# Reading a Binder's Interface, One Change at a Time

Our target is a homing endonuclease LAGLIDADG domain-containing protein from a Chloroflexota bacterium, a relative of enzymes that cut DNA. The binder is a minibinder of 65 residues. Every structure here is a computed model, and every verdict on binding is a prediction with no laboratory measurement behind it.

Target sequence: MAEILDTDWAYAAGFVDGEGCIAIGRSFEPKRGRFYYSVQVVVSNRDRGVLDWMLGLWGGWIVASSRATLGTKARPTWNWRCPTGQSAIPFLRGVRPYLRIKVQQCDNALEMIELSRRSHRTLGPYRLPKDWLDEQEALYWKQREFNHRGTDEFVKKPMHSPRKIHKERSAEA

Starting binder: GQELTEDERDQLEDAESIEEQIRIGIEIAASYGIDIEMKVLPGFSLEDNLNDLFFFFDDVLPQLN

This is the structural model for those sequences.
Amino acid sequence: MAEILDTDWAYAAGFVDGEGCIAIGRSFEPKRGRFYYSVQVVVSNRDRGVLDWMLGLWGGWIVASSRATLGTKARPTWNWRCPTGQSAIPFLRGVRPYLRIKVQQCDNALEMIELSRRSHRTLGPYRLPKDWLDEQEALYWKQREFNHRGTDEFVKKPMHSPRKIHKERSAEA
Amino acid sequence: GQELTEDERDQLEDAESIEEQIRIGIEIAASYGIDIEMKVLPGFSLEDNLNDLFFFFDDVLPQLN
């Protein structure tokens, strides 16, 4: 039973501001023919110990690539990734009072999670209303604006994916 | 960029449980040279961790060398 101190929250907030990213990702789901959105909080560092500390307090996962394709000189960089969805709320709310840089990204990410919570899910092919999907898409672009990643997303479009993009799936039978 | 094969996607989709999907996903990541260590806190949803993993395969993996 770990207690999370105000000093832990403040330290994590400073670390997120300096080394982290609060993003909203977008992925295509072929079975539903529409985009799916995910709040992503990621902290990168060459010091595994601080990321293990974050993993221990807030859960989630640590990711590293073991491939050294450019010779043997590179040290791995680890990523701590906070859980997404509802499970991200405790971390985001806890660090929020101490953030000084990524304040808007945090607020927008929390809004996305709340929107997803309130999104109606129905039986059959129309799991979400179109207006809720459009609202999620708007929050996605707003987060990219806060993170200054607008034009780079066209280069990363799903043309590297075998899936088709079907933006109006919820309105069709 | 790398993408999951159709067989790998089928393994994930056909798994018996969320726990098994996560285990299979971590093994698949390892085959691409990606080490994953996951911790699920009490009371948190395994589904959220699974959704993160799927998103990682769809968005992050294709951008790795």
């Amino acid at each position: 039973m770990a207690e999370i101190l105000d000093t832990d929250w403040a330290y994590a907030a400073g670390f997120v501001d300096g080394e982290g990213c609060i993003a909203i990702g977008r992925s295509f789901e072929p079975k539903r023919g529409r985009f799916y959105y995910s709040v992503q909080v990621v902290v990168s560092n060459r010091d595994r110990g601080v990321l293990d500390w974050m993993l221990g307090l807030w859960g989630g996962w640590i990711v590293a690539s073991s491939r050294a394709t450019l010779g043997t000189k590179a040290r791995p960089t680890w990523n701590w990734r906070c859980p997404t969805g509802q499970s991200a709320i405790p971390f985001l709310r806890g660090v929020r009072p101490y953030l000084r840089i990524k304040v808007q990204q945090c607020d927008n990410a929390l809004e996305m999670i709340e929107l997803s919570r309130r999104s109606h899910r129905t039986l059959g092919p129309y799991r979400l209303p179109k207006d809720w999907l459009d609202e999620q898409e708007a929050l996605y672009w707003k987060q990219r604006e806060f993170n200054h990643r607008g034009t780079d997303e066209f280069v990363k479009k799903p043309m590297h994916s075998p899936r088709k993009i079907h933006k109006e799936r919820s309105a069709e039978a | 960029g790398q993408e999951l094969t159709e067989d790998e996607r089928d393994q994930l989709e056909d798994a018996e449980s969320i726990e098994e999907q996560i285990r299979i996903g971590i093994e698949i990541a390892a085959s691409y040279g990606i080490d994953i260590e996951m911790k699920v806190l009490p009371g948190f949803s395994l589904e959220d961790n699974l959704n993160d993993l799927f998103f990682f395969f769809d968005d992050v993996l294709p951008q790795l060398n």

In the starting model, the binder lays a loop and its third helix across the target's strands and neighbouring helices. The loop runs beside a target strand, with backbone hydrogen bonds from Asp35 to the target's Ala64 and from Glu37 to its Ile62. Glu37 also forms a salt bridge with the target's Arg48, although the target's Asp52 places a like charge nearby. Binder residues Ile36, Met38 and Phe56 all pack against the target's Trp61. Further along, Phe44 meets the target's Ser87 and Pro90, while Asp48 and Asp52 bond to the backbone of its Ser87 and Thr84. Phe55 lies over the strand residues around the target's Ser27.

This design is our first baseline. Each variant is compared with the baseline of its moment and replaces it only if it is predicted to do better.

## 1. p.Glu3Asn

This mutation sits in the loop at the start of the binder, and it is predicted to be harmless, with no real change in binding. Glu3 has no lasting contact with the target, and neither does Asn3. Removing a negative charge here probably matters little because nothing on the target depends on it. The baseline stays as it was.

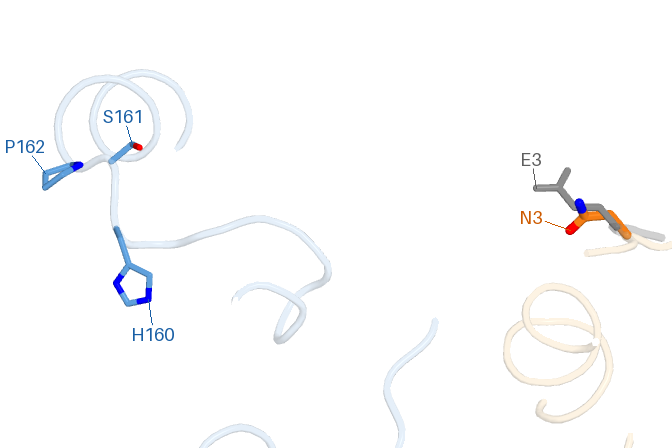
Close-up of p.Glu3Asn near the target's His160, Ser161 and Pro162, with the old side chain gray, the new one orange and the target's residues blue. In every panel, a dashed line is a polar contact in that particular model; the text follows the consensus of the predictions, so the two can differ.

## 2. p.Asp52Glu

Here a helix 3 acid becomes a longer acid, and the variant is expected to be a weaker binder. In the baseline, Asp52 packs against the target's Trp61 and Thr84, and its side chain bonds to the backbone of Thr84. The model does not place Glu52 reliably enough for its contacts to be read. Charge is unchanged, so the extra length is the likelier problem. We keep the baseline.

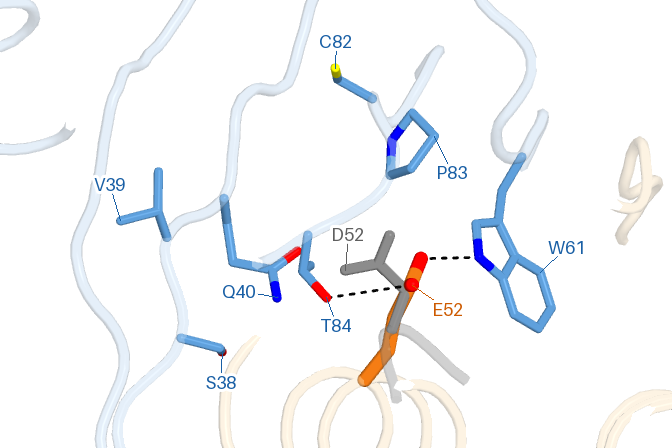
Close-up of p.Asp52Glu with the target's Gln40, Trp61, Pro83 and Thr84 among the residues drawn.

## 3. p.Glu3Arg + p.Phe56Met

One mutation is in the opening loop and the other in helix 3; together they are predicted to weaken binding. Arg3 touches nothing steadily, as Glu3 did. Phe56 packs on the target's Trp61 and Val63, whereas Met56 keeps Val63, reaches Arg81 and loses Trp61. The binder also shifts, and Phe44 lets go of the target's Pro90. Losing an aromatic ring beside Trp61 may contribute, but the pair was not separated. The baseline is unchanged.

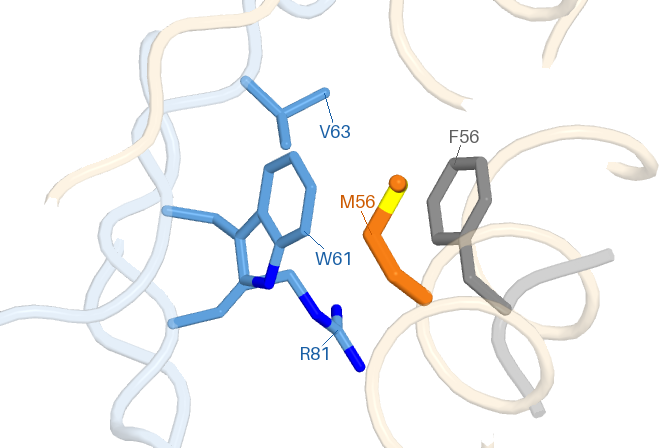
Close-up of p.Phe56Met with the target's Trp61, Val63 and Arg81.

## 4. p.Glu37Ser + p.Val60Asp

This variant changes the central loop and the far end of helix 3, and it is predicted to destabilize the complex. Glu37 gives the baseline its salt bridge with the target's Arg48 and packs on Leu55; Val60 only grazes Arg81. Neither new residue is placed with confidence. Serine carries no charge to pair with Arg48, which is a plausible part of the loss, though Asp60 could share the blame. The baseline holds.

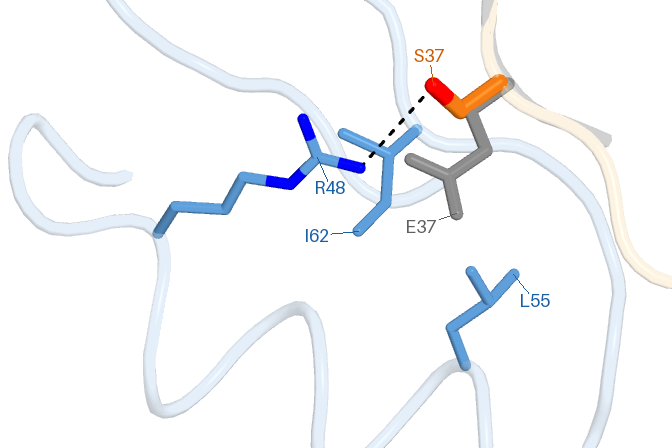
Close-up of p.Glu37Ser with the target's Arg48, Leu55 and Ile62.

## 5. p.Leu53Gly + p.Asp58Asn

Both mutations lie in helix 3, and the variant is expected to be a weaker binder. Leu53 has a light contact with the target's Trp61, and so does Gly53. Asp58 brushes Ser27 and Arg163, a touch that Asn58 loses. The larger change is at a distance: Asp48 gives up both hydrogen bonds to the target's Ser87 and its packing on Thr84. Glycine tends to loosen helices, which might explain this, but the two mutations arrive together. The baseline remains.

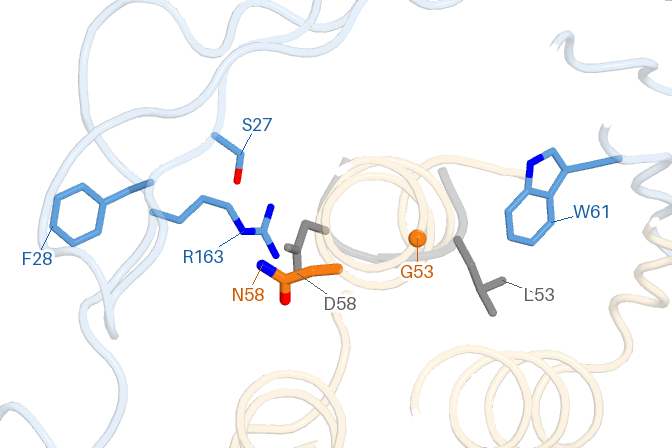
Close-up of p.Leu53Gly and p.Asp58Asn with the target's Ser27, Phe28, Trp61 and Arg163.

## 6. p.Glu3Leu + p.Asp52Leu

The opening loop and helix 3 change again, and this variant too is predicted to weaken binding. Leu3 finds no steady partner. Leu52 still packs on the target's Trp61, but the contact with Thr84 is gone, along with the hydrogen bond to its backbone. A greasy side chain cannot make that bond, so position 52 is the likelier source, although no variant here tests it alone. We return to the same baseline.

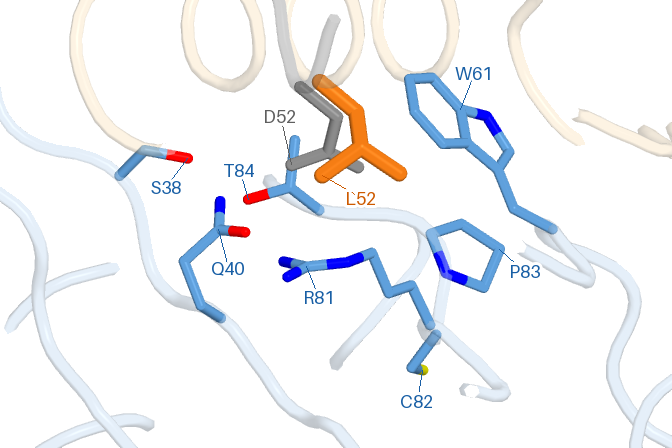
Close-up of p.Asp52Leu with the target's Trp61, Arg81 and Thr84 among the residues drawn.

## 7. p.Lys39Arg + p.Phe44His

Two loop residues change, and the variant is predicted to be harmful. Arg39 keeps Lys39's contacts with the target's Leu55, Gly56 and Gly60, and adds packing on Gly56 and Gly59. His44 gains a hydrogen bond to Ser87 but loses Phe44's packing on Pro90. The binder shifts as well, and Ile36 comes away from Trp61. Histidine's greater polarity may suit Pro90 less well, but the effects of the two mutations cannot be divided. The baseline stands.

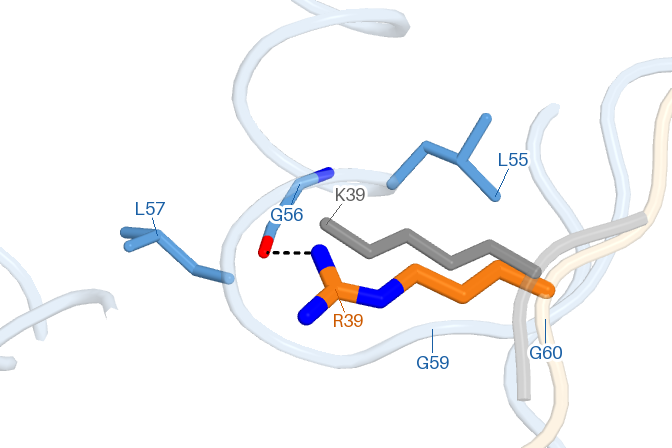
Close-up of p.Lys39Arg with the target's Leu55, Gly56, Leu57, Gly59 and Gly60.

## 8. p.Phe56Tyr + p.Asp59Asn

Both mutations are in helix 3, and together they are predicted to strengthen binding. Tyr56 keeps Phe56's packing on the target's Trp61 and Val63 and adds Arg81. Asn59 brushes Arg26, as Asp59 did, and now Ser27 too. Tyrosine may suit this spot because it retains the aromatic ring while adding a polar group; how much Asn59 contributes is not known from this pair. The variant becomes the new baseline, carrying Tyr56 and Asn59.

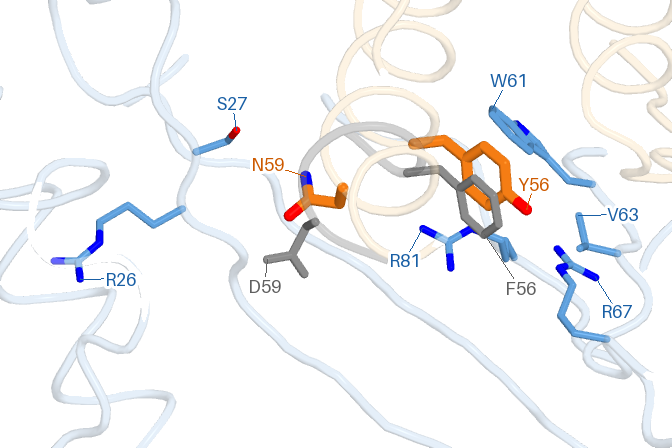
Close-up of p.Phe56Tyr and p.Asp59Asn with the target's Ser27, Trp61, Val63 and Arg81 among the residues drawn.

## 9. p.Leu53Asp

This single helix 3 mutation is predicted to destabilize the complex severely. In the current baseline, Leu53 packs on the target's Trp61. Asp53 has no dependable placement, so its new contacts cannot be described. The probable reason is simple: a charged side chain replaces a greasy one beside a large aromatic surface. The baseline keeps Leu53.

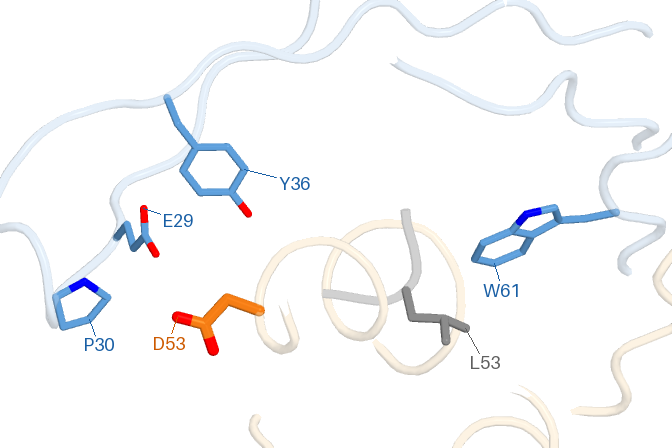
Close-up of p.Leu53Asp, laid onto the earlier design's pose, with the target's Glu29, Pro30, Tyr36 and Trp61.

## 10. p.Arg9Tyr

Here a helix 1 residue changes from basic to aromatic, and the variant is expected to be a stronger binder. Yet neither Arg9 nor Tyr9 has a steady contact with the target. The binder shifts: Phe44 regains the target's Pro90, Asp48 regains packing on Ser87, and Asp52 gains a hydrogen bond to Trp61. Lys39, meanwhile, loses its bond to the backbone of Gly56. Why a change at position 9 should do this is not clear from the contacts. Tyr9 joins Tyr56 and Asn59 in the new baseline.

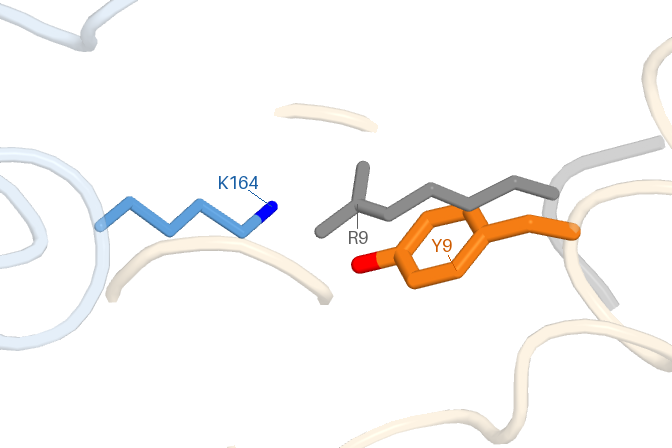
Close-up of p.Arg9Tyr, with the old binder laid onto the new pose, near the target's Lys164.

## 11. p.Asp35Glu

This loop mutation is predicted to be harmless, leaving binding about level. Asp35 lightly touches the target's Ile62, Val63 and Ala64; Glu35 does the same and also brushes Trp78. Elsewhere, Tyr9 now packs on the target's Arg163, without a predicted benefit. The negative charge is preserved, and the extra length appears to be tolerated. The baseline does not move.

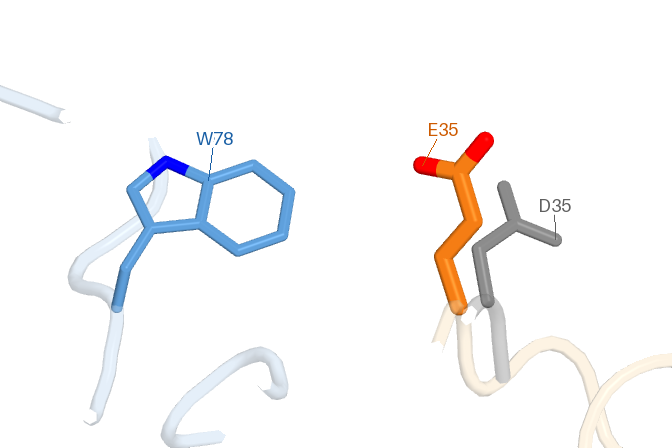
Close-up of p.Asp35Glu with the target's Trp78.

## 12. p.Asp58Glu

Another acid is lengthened, this time in helix 3, and binding is predicted to stay about the same. Asp58 only skims the target's Ser27 and Tyr36, while Glu58 forms hydrogen bonds to both. The longer side chain probably helps it reach them, but new bonds do not guarantee a better prediction. The baseline retains Asp58.

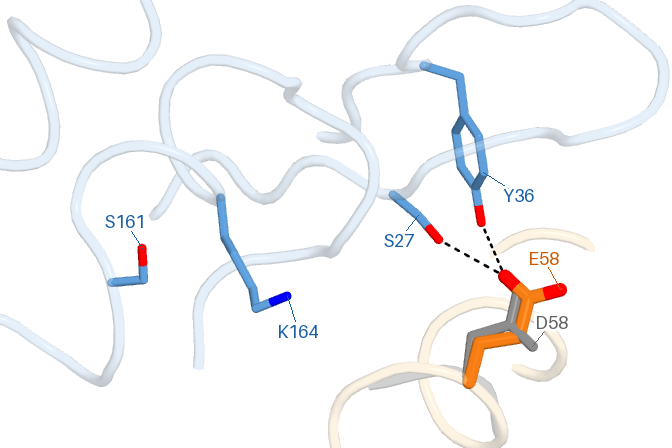
Close-up of p.Asp58Glu with the target's Ser27, Tyr36, Ser161 and Lys164.

## 13. p.Glu47Gln

At the start of helix 3, this mutation removes a negative charge, and it is predicted to weaken binding. Neither Glu47 nor Gln47 has a lasting contact with the target. The model even gains contacts elsewhere: Gly33 forms backbone hydrogen bonds with the target's Ser66, and Ile34 packs on Ser65. The contacts therefore offer no explanation for the loss. The baseline keeps Glu47.

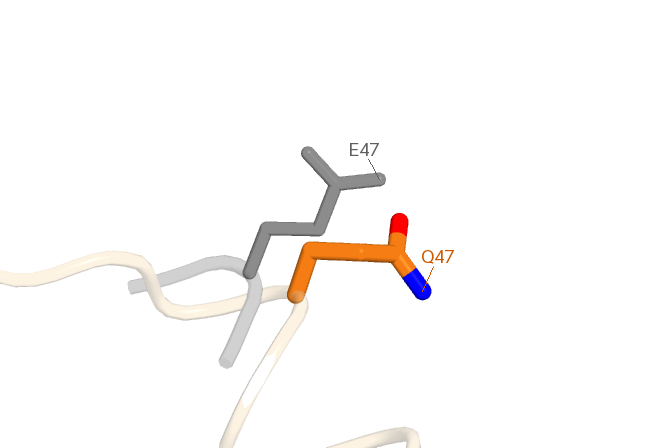
Close-up of p.Glu47Gln, with no target residue close enough to be drawn.

## 14. p.Asp35Glu + p.Asp52Ser

The loop mutation from before returns with a new one in helix 3, and the pair is predicted to be neutral. Glu35 again makes only light contacts. Asp52 in this baseline has a salt bridge with the target's Arg81 and hydrogen bonds to Gln40 and Trp61. Ser52 gives up Arg81 and Gln40 but keeps the Trp61 bond and its packing on Trp61 and Thr84. Being small and polar may be enough here. The baseline is still the one with Asp35 and Asp52.

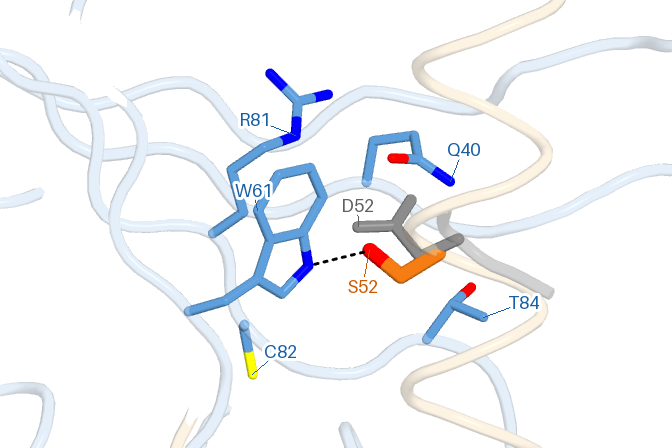
Close-up of p.Asp52Ser with the target's Gln40, Trp61, Arg81, Cys82 and Thr84.

## 15. p.Ile36Ala

This loop mutation trims a greasy side chain, and it is predicted to be very harmful. Ile36 packs on both the target's Trp61 and Val63; Ala36 retains only Trp61. The binder shifts, Asp48 loses its hydrogen bonds to Ser87, and Phe44 trades Pro90 for Pro83. Alanine is probably too small to fill the space isoleucine occupies. The baseline keeps Ile36.

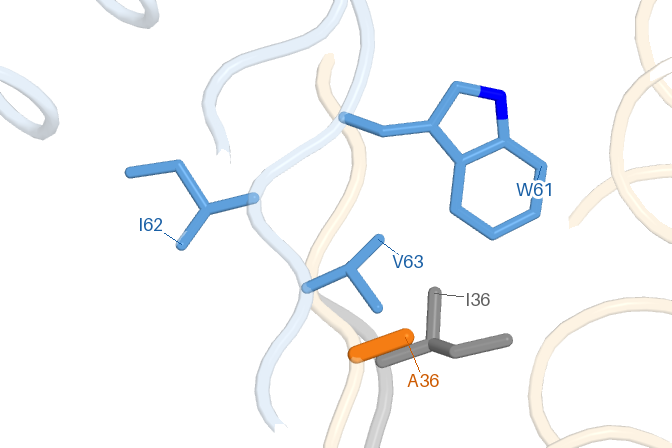
Close-up of p.Ile36Ala with the target's Trp61, Ile62 and Val63.

## 16. p.Asn59Gln

Late in helix 3, an amide becomes a longer amide, and binding is predicted to weaken greatly. Asn59 forms a hydrogen bond to the target's Ser27; Gln59 loses it and merely brushes Arg26. Phe44 also leaves Pro90, and Asp52 loses its bond to Trp61, while Lys39 gains contacts around Gly56 and Gly59. Because the chemical group is the same, the added length is the likely fault. The baseline is retained.

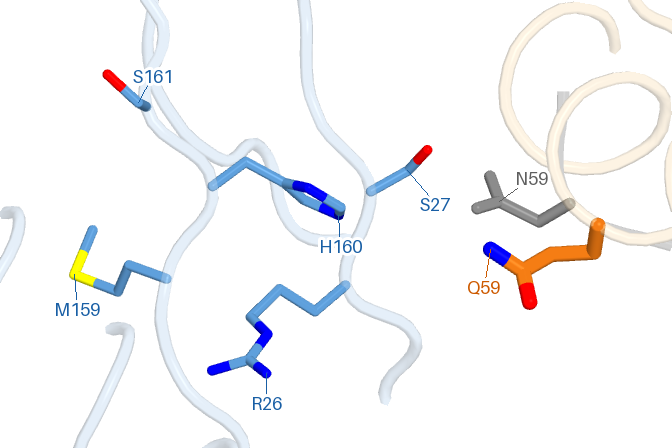
Close-up of p.Asn59Gln with the target's Arg26, Ser27, Met159, His160 and Ser161.

## The final design

The overall best is the variant from the tenth trial, which carries p.Arg9Tyr + p.Phe56Tyr + p.Asp59Asn relative to the start. It is expected to be a much stronger binder than the starting design, and its interface is modelled with confidence.

Final binder: GQELTEDEYDQLEDAESIEEQIRIGIEIAASYGIDIEMKVLPGFSLEDNLNDLFFYFDNVLPQLN

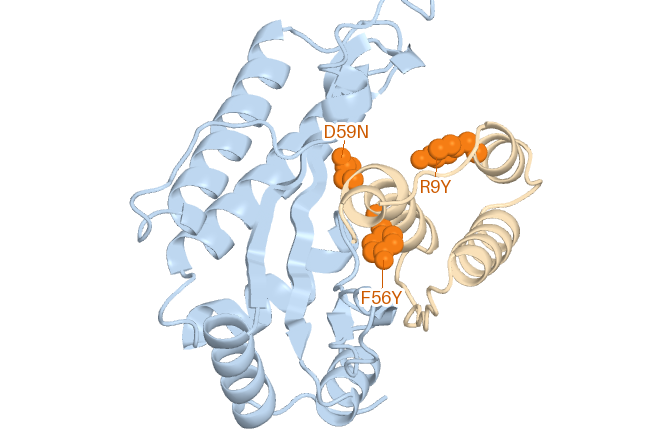
The whole final complex, with the target pale blue, the binder pale orange and the side chains that differ from the start shown as orange spheres.

## What this target wants from a binder

The predictions favor a binder built around the target's Trp61. Positions 36 and 53 want greasy side chains with some bulk: alanine at 36 and aspartate at 53 are each predicted to be very costly. Position 56 favors an aromatic ring against Trp61 and Val63. Tyrosine looks best there, though it arrived with Asn59, and methionine's poor result came with a second mutation.

Around this core, the polar positions are sensitive to size. Position 52 favors a short polar side chain near the target's Trp61 and Thr84. Aspartate and serine both serve, glutamate is predicted to be worse, and leucine fares badly in a pair. Position 59 favors asparagine, which can bond to Ser27; glutamine is best avoided.

More tentatively, keep Glu37 opposite the target's Arg48 and Phe44 against Pro90, since both were changed only alongside other residues. Asp48, never mutated, bonds to Ser87 in the final model. Positions 35 and 58 tolerate either acid. Finally, distance from the target does not make a residue irrelevant: Tyr9 is favored and Gln47 disfavored, for reasons the contacts do not reveal.